Reading an antibody interface on a YraN family protein, one substitution at a time

The target is a YraN family protein from Changpingibacter yushuensis, and the binder is an antibody Fv with one heavy and one light variable domain. The surface it covers is mixed. Two strands offer leucines, an isoleucine and tryptophans, with arginines close by. A helix end adds alanine, valine and histidine, and the loops around them carry more arginine and two glutamates. A binder here must therefore satisfy greasy patches and charges of both signs. Every structure and every binding outcome below is a computer estimate drawn from predicted interfaces; nothing has been measured.

Target sequence: MTSKLDHIPAFPVNGSTHEIGAWGESLACKHLEARGFLILDRNWRTRYGELDVVAWSEPDATLIAVEVKTRREGGQVPAVLAISRQKVSRLRSMLGQWLAVHEVRSSALRVDLVAVTVNDAAGWYLEHIEAIA
Starting antibody, heavy then light: VH: EVQLQESGPSLVKPSQTLSLTCSVTGDSVDSLEWSWIRKFPGNKLEYMGYIDFEADTYYHPSLKSRISITRDTSKNQYYLQLNSVTTEDTATYYCARLGLNYWGQGTSVTVSS VL: DIVLTQSPATLSVTPGDSVSLSCRASQSVRHYLHWYQQKSHESPRLLIKYTPLLISGIPSRFSGSGSGTDFTLSINSVETEDFGMYFCQQSNEKPWTFGGGTKLEIK

Predicted starting complex, target first:
Amino acid sequence: MTSKLDHIPAFPVNGSTHEIGAWGESLACKHLEARGFLILDRNWRTRYGELDVVAWSEPDATLIAVEVKTRREGGQVPAVLAISRQKVSRLRSMLGQWLAVHEVRSSALRVDLVAVTVNDAAGWYLEHIEAIA
Amino acid sequence: EVQLQESGPSLVKPSQTLSLTCSVTGDSVDSLEWSWIRKFPGNKLEYMGYIDFEADTYYHPSLKSRISITRDTSKNQYYLQLNSVTTEDTATYYCARLGLNYWGQGTSVTVSS
Amino acid sequence: DIVLTQSPATLSVTPGDSVSLSCRASQSVRHYLHWYQQKSHESPRLLIKYTPLLISGIPSRFSGSGSGTDFTLSINSVETEDFGMYFCQQSNEKPWTFGGGTKLEIK
């Protein structure tokens, strides 16, 4: 899936891995907001791990952990294929912990992946895979 | 099951240091973010700061020069120190966990000579 | 700092009335606006987090609406246990700030 967004932050051409990841996360959040999701939390960290984005789908009262992977095109493994079943299970567990802490009334929990691929011309492609768990 | 309880002096003289303890049961003080909030006479609430699981702190800018939040994981407690208090620091002080869904019962502190 | 202005300061009602409490932010807080109830001699109780999301265990007669700068807490058919203070709080940017409160009291 490919998405184009208004007000896209400038790609950090000479950026560190951290700066490129932060850019990809910002792009993912703009994509989610454009699709009507609410962003409840970002980079939620505890001693047990981290969630990149916690989002909310209002129509079905669903709480969503969104994992964001940003990769340059032509790399070894496409970002969409880089997430293991163990990682997905851990993200769902972390989302359950987020819910236990924040106690919002939700009907369902879900894990999504947003994969952002950047090419040499500073173009990008975003794929949002819903409900990978 | 998460419970927080504030303790400390109810009266502090101006220019002294206010020291408060929050005792926590049902969760670990190094697992999340742990906050101090105060409520002034007249019902004004102020978020003072927190300590996170890495022991990094955030402080309200107006308090940054005189506030300190620390913890002791062996006692499962965290602490507020507020230096150089004035009568303007008279308030009910609350400890609270991240998300502000669990609060202690509050402790009233009067700063008076 | 983001200033939250709550109105009215006091709202006198009879049980069974429906009421709306206002919170206005000095700049957009998007949906990072939360509501608390505080009864006499009690700690604040979280009602709504990330307007409009209701907290588990809070009765459905409470609802939140609004975004950006204008927010409303609604109580449909006030019950006797609902009287007390209500505060809004924003977490869009630090320092996190609270409104001045609305007192809901029996007429």

Residues are numbered sequentially along each chain. In the starting model, the heavy chain handles the charged side: Asp30 and Glu54 form salt bridges with target Arg47 and Arg45, while Asn101 and Tyr102 hydrogen-bond to target Glu103. Heavy Leu32 and Leu98 rest on target Val101. The light chain covers the greasier side, with Tyr50 and Leu53 against target Leu40, Ile55 against target Glu103 and Val104, and Leu54 and Ser56 pairing backbone to backbone with target Arg105 and Glu103. This design is the first reference.

The first candidate carries light asparagine 92 to aspartate, in CDR-L3. The complex formed by the target and this binder is likely about as tight as with the reference, which stays. Neither side chain makes a steady contact with the target, so the added negative charge probably has little to act on. Elsewhere, heavy Arg97 gains a hydrogen bond to the backbone of target Val101, and heavy Asn101 loses its bond to Glu103.

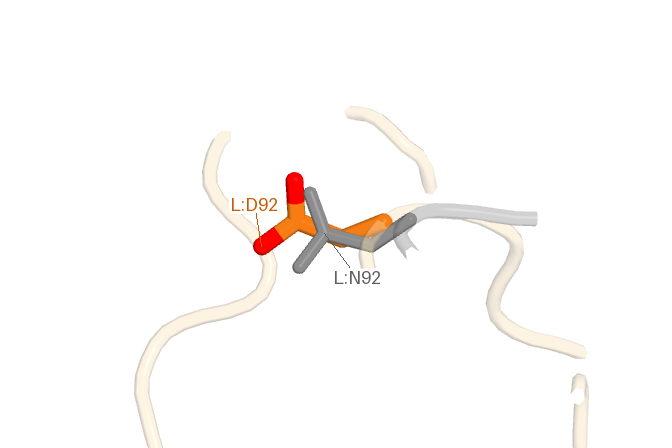
Light asparagine 92 to aspartate, with the old side chain in gray and the new one in orange; no target residue is close enough to be drawn in blue. Here and below, any dashes link polar atoms that lie close in one sampled model; the description keeps to bonds found in a majority of the models.

Next comes light tyrosine 50 to arginine, in CDR-L2. With it, the binder is expected to bind far less tightly, and the reference is kept. Tyr50 lies against target Leu40 and Trp98. The model cannot place the arginine candidate with confidence, so its contacts cannot be read. A likely reason is that a charged side chain is a poor replacement for an aromatic ring on a greasy patch.

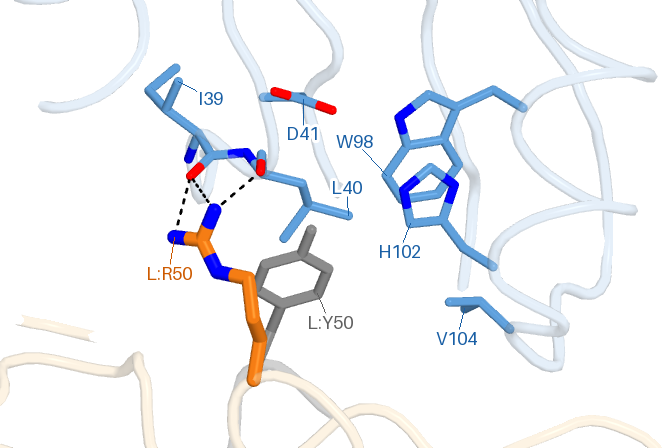
Light tyrosine 50 to arginine, shown near target Leu40, Trp98 and His102.

The third candidate has heavy aspartate 30 to alanine, in CDR-H1. Here is the call: predicted binding is flat, and the reference stays. Asp30 forms a salt bridge with target Arg47; Ala30 has no charge to offer and only grazes that arginine. Heavy Arg97 gains a hydrogen bond to the backbone of target Val101, which may offset part of the loss.

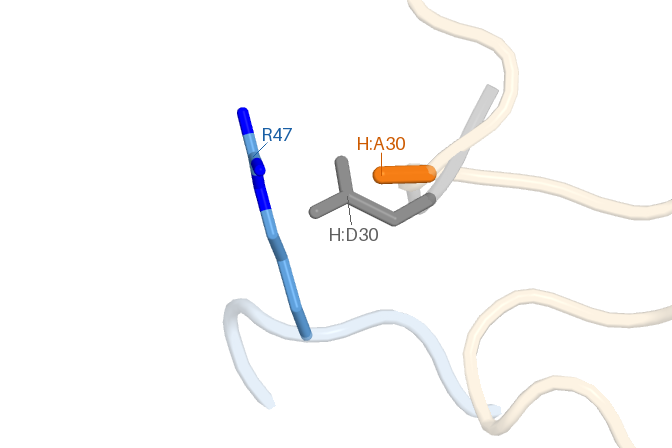
Heavy aspartate 30 to alanine, beside target Arg47.

The same position is then tried with heavy aspartate 30 to glycine. The predicted verdict is neutral for binding, and the reference does not change. Again the salt bridge with target Arg47 disappears, leaving only a marginal contact, and again heavy Arg97 picks up the bond to Val101. Together, the two candidates suggest that this exposed charge pair adds little net benefit in the model.

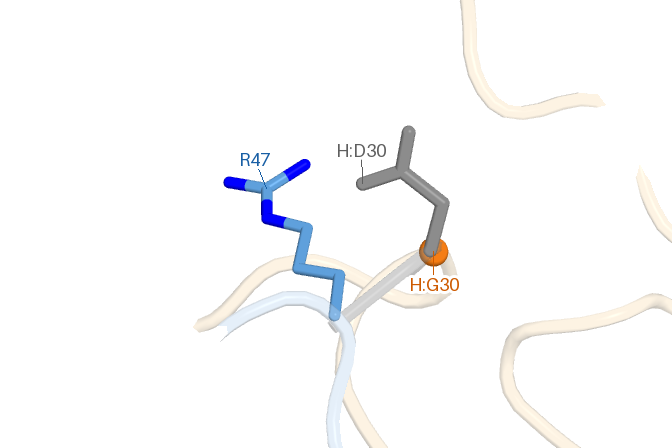
Heavy aspartate 30 to glycine, beside target Arg47.

Two substitutions arrive together in the next candidate: heavy glutamate 54 to aspartate in CDR-H2 and heavy tyrosine 102 to arginine in CDR-H3. The complex is likely no different in strength from the reference, which is retained. Asp54, one carbon shorter, loses the salt bridge with target Arg45. Arg102 replaces tyrosine's hydrogen bond and packing on target Glu103 with a salt bridge, and heavy Arg97 forms another to the same glutamate. These gains may balance the loss, but the pair cannot be separated.

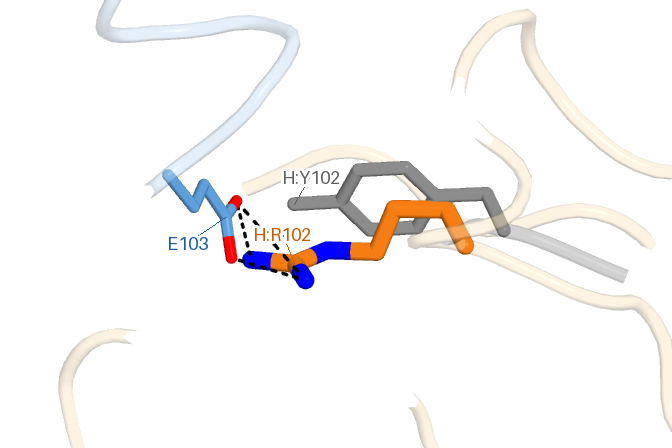
Heavy tyrosine 102 to arginine, facing target Glu103.

Heavy glutamate 54 to serine tests that CDR-H2 position alone. The binder is expected to bind just as tightly, so the reference remains. Serine is short and uncharged, and the salt bridge with target Arg45 goes; light Ile55 also loses its packing on Glu103. The missing contacts do not explain why the prediction holds level, though the salt bridge seems to be worth little overall.

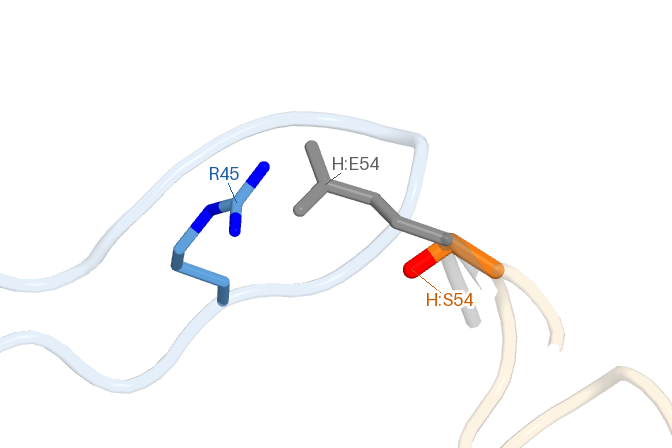
Heavy glutamate 54 to serine, near target Arg45.

Light isoleucine 55 to tyrosine follows, in CDR-L2. The call is that predicted binding is sharply down, and the reference stays. Ile55 packs on target Glu103 and Val104. Tyr55 keeps the packing on Glu103 and adds a hydrogen bond to it, but no longer packs on Val104. Light His31 loses its bond to the backbone of target Ile39, and heavy Asn101 its bond to Glu103. The larger ring may disturb its surroundings, outweighing its own new bond.

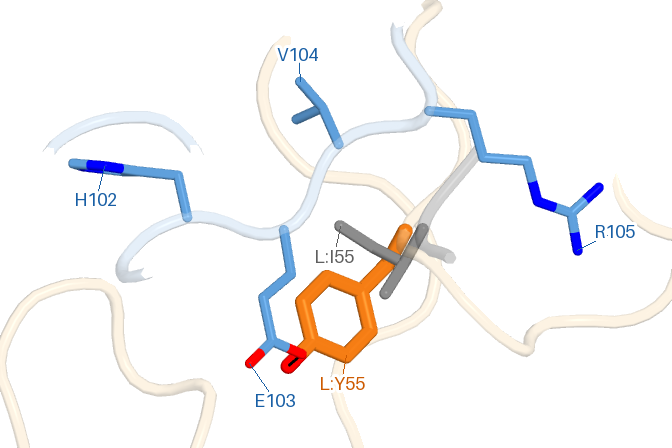
Light isoleucine 55 to tyrosine, among target His102, Glu103, Val104 and Arg105.

Heavy glycine 99 to alanine changes the middle of CDR-H3. The predicted verdict is stabilizing for binding, and this candidate becomes the reference. Gly99 has no steady contact with the target, whereas Ala99 packs on target Val101. One added methyl group is probably small enough to fit and greasy enough to suit valine. Heavy Arg97 also gains a hydrogen bond to the Val101 backbone.

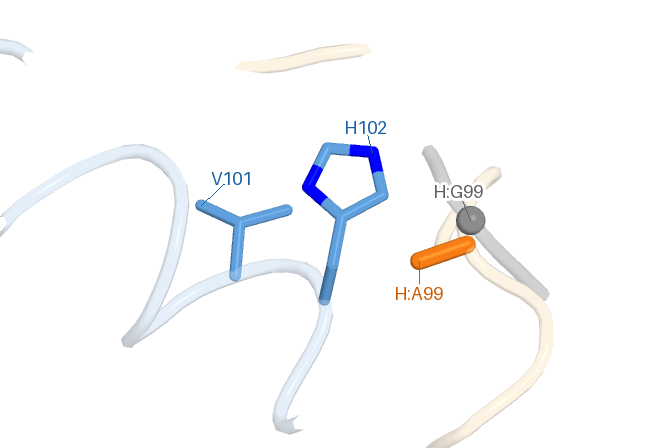
Heavy glycine 99 to alanine, near target Val101 and His102.

On that new reference, light histidine 31 to phenylalanine is tried in CDR-L1. The resulting complex is likely about as tight as before, and the reference holds. His31 packs on target Leu38 and hydrogen-bonds to the backbone of Ile39. Phe31 gives up the hydrogen bond but packs on both residues, a plausible trade of polarity for greasy contact.

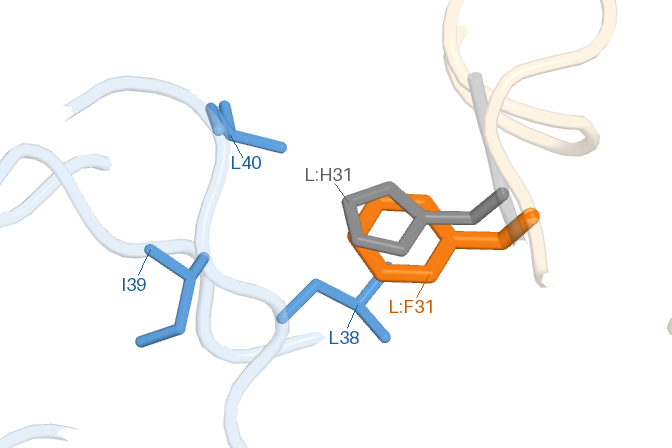
Light histidine 31 to phenylalanine, against target Leu38, Ile39 and Leu40.

Light isoleucine 55 to leucine returns to CDR-L2. With it, the binder is expected to bind more tightly, and it becomes the reference. The local contacts do not explain this: Leu55 touches target Glu103 and Val104 only lightly, where isoleucine packs on them. The gains lie nearby, with light Pro52 packing on target Leu38 and Glu58, and light His31 on Ile39. Leucine is the same size as isoleucine but branches differently, which may let the loop settle better.

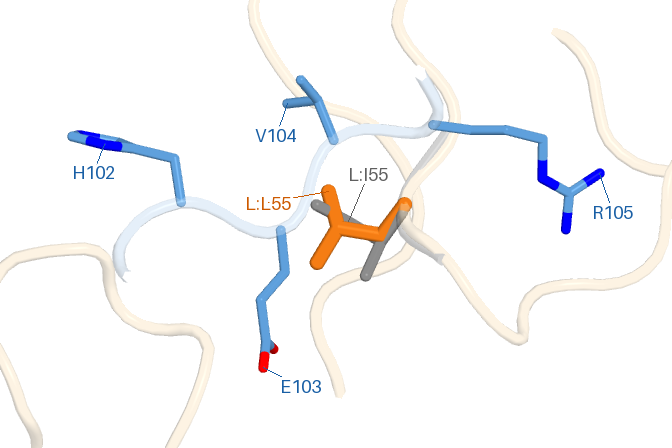
Light isoleucine 55 to leucine, among target His102, Glu103, Val104 and Arg105.

The next candidate combines heavy alanine 99 to leucine with light leucine 53 to tryptophan. The call is that predicted binding is far down, and the reference stays. In the reference, Ala99 packs on target His102, and Leu53 packs on Leu40, Trp56 and Val104. The model gives no trustworthy placement for the pair. Both new side chains are larger, so crowding is a reasonable suspicion, but neither can be singled out.

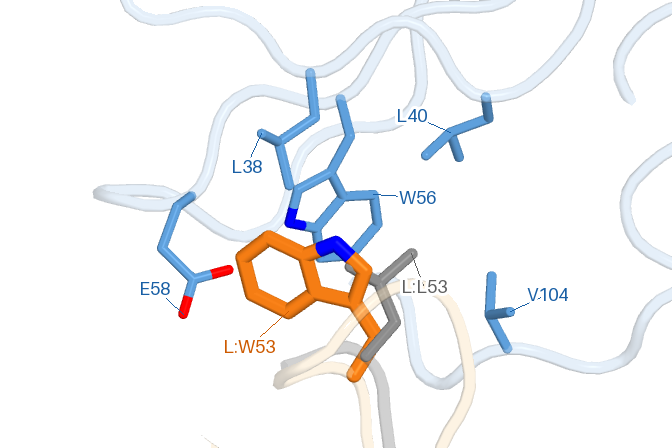
Light leucine 53 to tryptophan, laid onto the earlier design's pose near target Leu40, Trp56 and Val104.

Heavy serine 31 to glutamate and heavy leucine 98 to glutamate come as another pair, in CDR-H1 and CDR-H3. The predicted verdict is stabilizing for binding, and both are carried into the new reference. Glu31 only brushes target Tyr48. Leu98 has no steady contact in the reference, while Glu98 hydrogen-bonds to target Trp44 and packs on Val101, perhaps because its polar end can use a partner that leucine cannot. Heavy Phe53 also gains a backbone hydrogen bond to Arg47, although heavy Arg71 now sits near that like-charged residue. The contacts point toward Glu98, but the shared result does not prove its role.

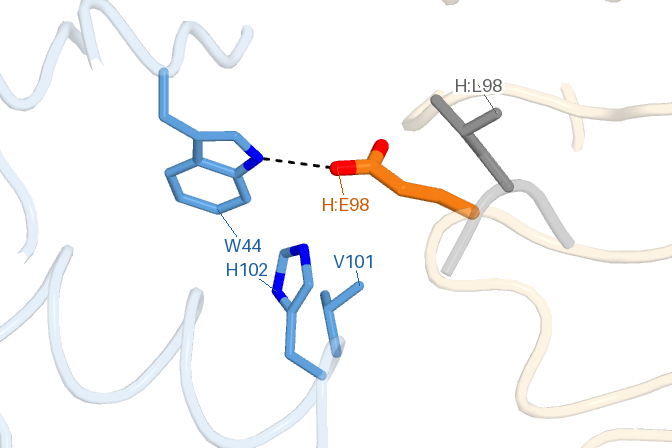
Heavy leucine 98 to glutamate, near target Trp44, Val101 and His102.

Light leucine 53 to isoleucine examines CDR-L2 alone. The complex is likely neither tighter nor looser than the reference, which is unchanged. Both side chains pack on target Leu40, Trp56 and Val104, as expected from two greasy residues of equal size.

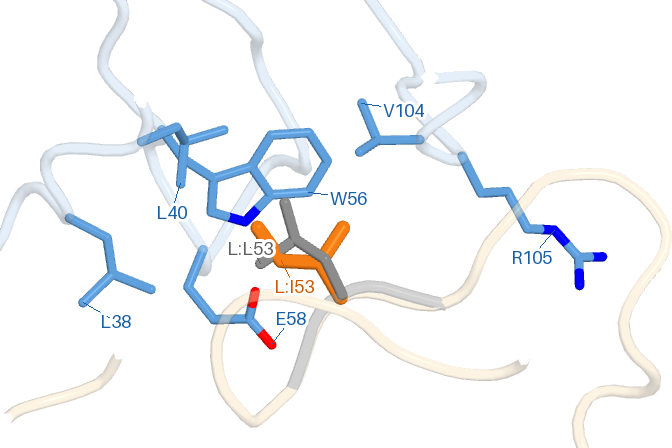
Light leucine 53 to isoleucine, against target Leu40, Trp56 and Val104.

Light leucine 53 to methionine and light leucine 54 to methionine are then made together. The binder is expected to bind less tightly, and the reference is kept. Met53 retains the packing of Leu53. Met54 keeps the backbone pairing with target Arg105 but loses the side-chain packing on it, and light Pro52 lets go of Leu38. New contacts, including a salt bridge from light Arg30 to target Glu33, do not make up the difference. Methionine's flexibility may carry a cost, but the two positions cannot be told apart.

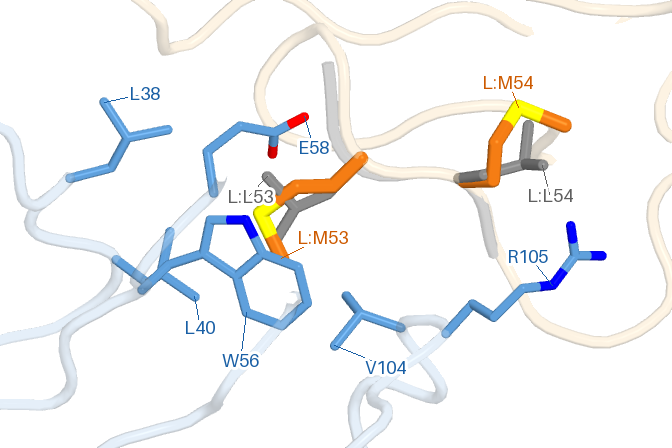
Light leucines 53 and 54 to methionine, near target Leu40, Trp56, Val104 and Arg105.

Finally, heavy aspartate 30 to arginine is paired with light leucine 53 to aspartate. The call is that predicted binding is far down, and the reference stands. In that reference, Asp30 bonds to target Arg47 through both its backbone and its charge, and Leu53 fills its greasy site. No reliable pose emerges for the candidate. Arginine would face a like charge, and aspartate would put a charge among greasy residues; either or both could be responsible.

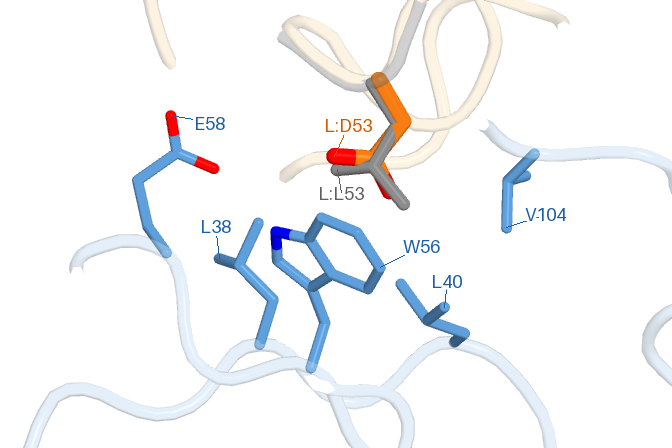
Light leucine 53 to aspartate, laid onto the earlier design's pose near target Leu40, Trp56 and Val104.

The overall best is therefore the reference with heavy Glu31, Glu98 and Ala99 and light Leu55, predicted to bind far more tightly than the starting antibody: VH: EVQLQESGPSLVKPSQTLSLTCSVTGDSVDELEWSWIRKFPGNKLEYMGYIDFEADTYYHPSLKSRISITRDTSKNQYYLQLNSVTTEDTATYYCAREALNYWGQGTSVTVSS VL: DIVLTQSPATLSVTPGDSVSLSCRASQSVRHYLHWYQQKSHESPRLLIKYTPLLLSGIPSRFSGSGSGTDFTLSINSVETEDFGMYFCQQSNEKPWTFGGGTKLEIK

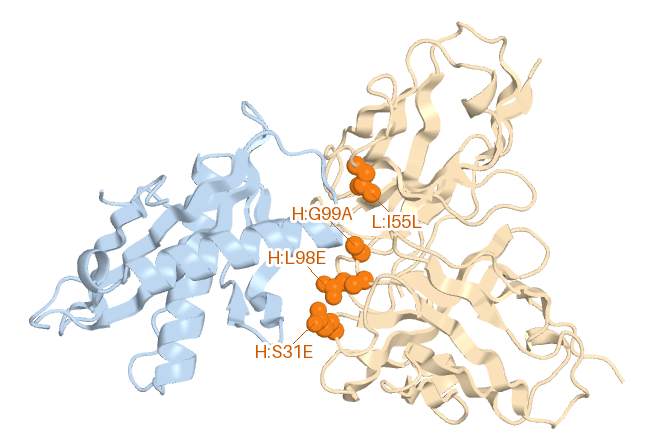
The whole final complex, with the target in pale blue, the binder in pale orange and the side chains that differ from the start as orange spheres.

What does this target want from a binder? The predictions favor a greasy light-chain patch facing target Leu40, Trp56 and Val104. At light 53, leucine and isoleucine serve equally, while tryptophan, methionine and aspartate appear only in weaker pairs. Light 50 favors tyrosine over arginine, and light 55 favors leucine over isoleucine, with tyrosine much poorer. Light 31 accepts histidine or phenylalanine. In CDR-H3, alanine at heavy 99 is favored over glycine; leucine there remains doubtful, having been tried only beside light Trp53. Glutamate at heavy 98 looks promising for reaching Trp44, though its benefit is shared with Glu31. Acidic residues at heavy 30 and 54 pair with target arginines, yet small uncharged replacements cost little in the model, so those salt bridges matter less than they appear to. The main things to avoid are charge placed on the greasy patch and bulk added where the fit is already close.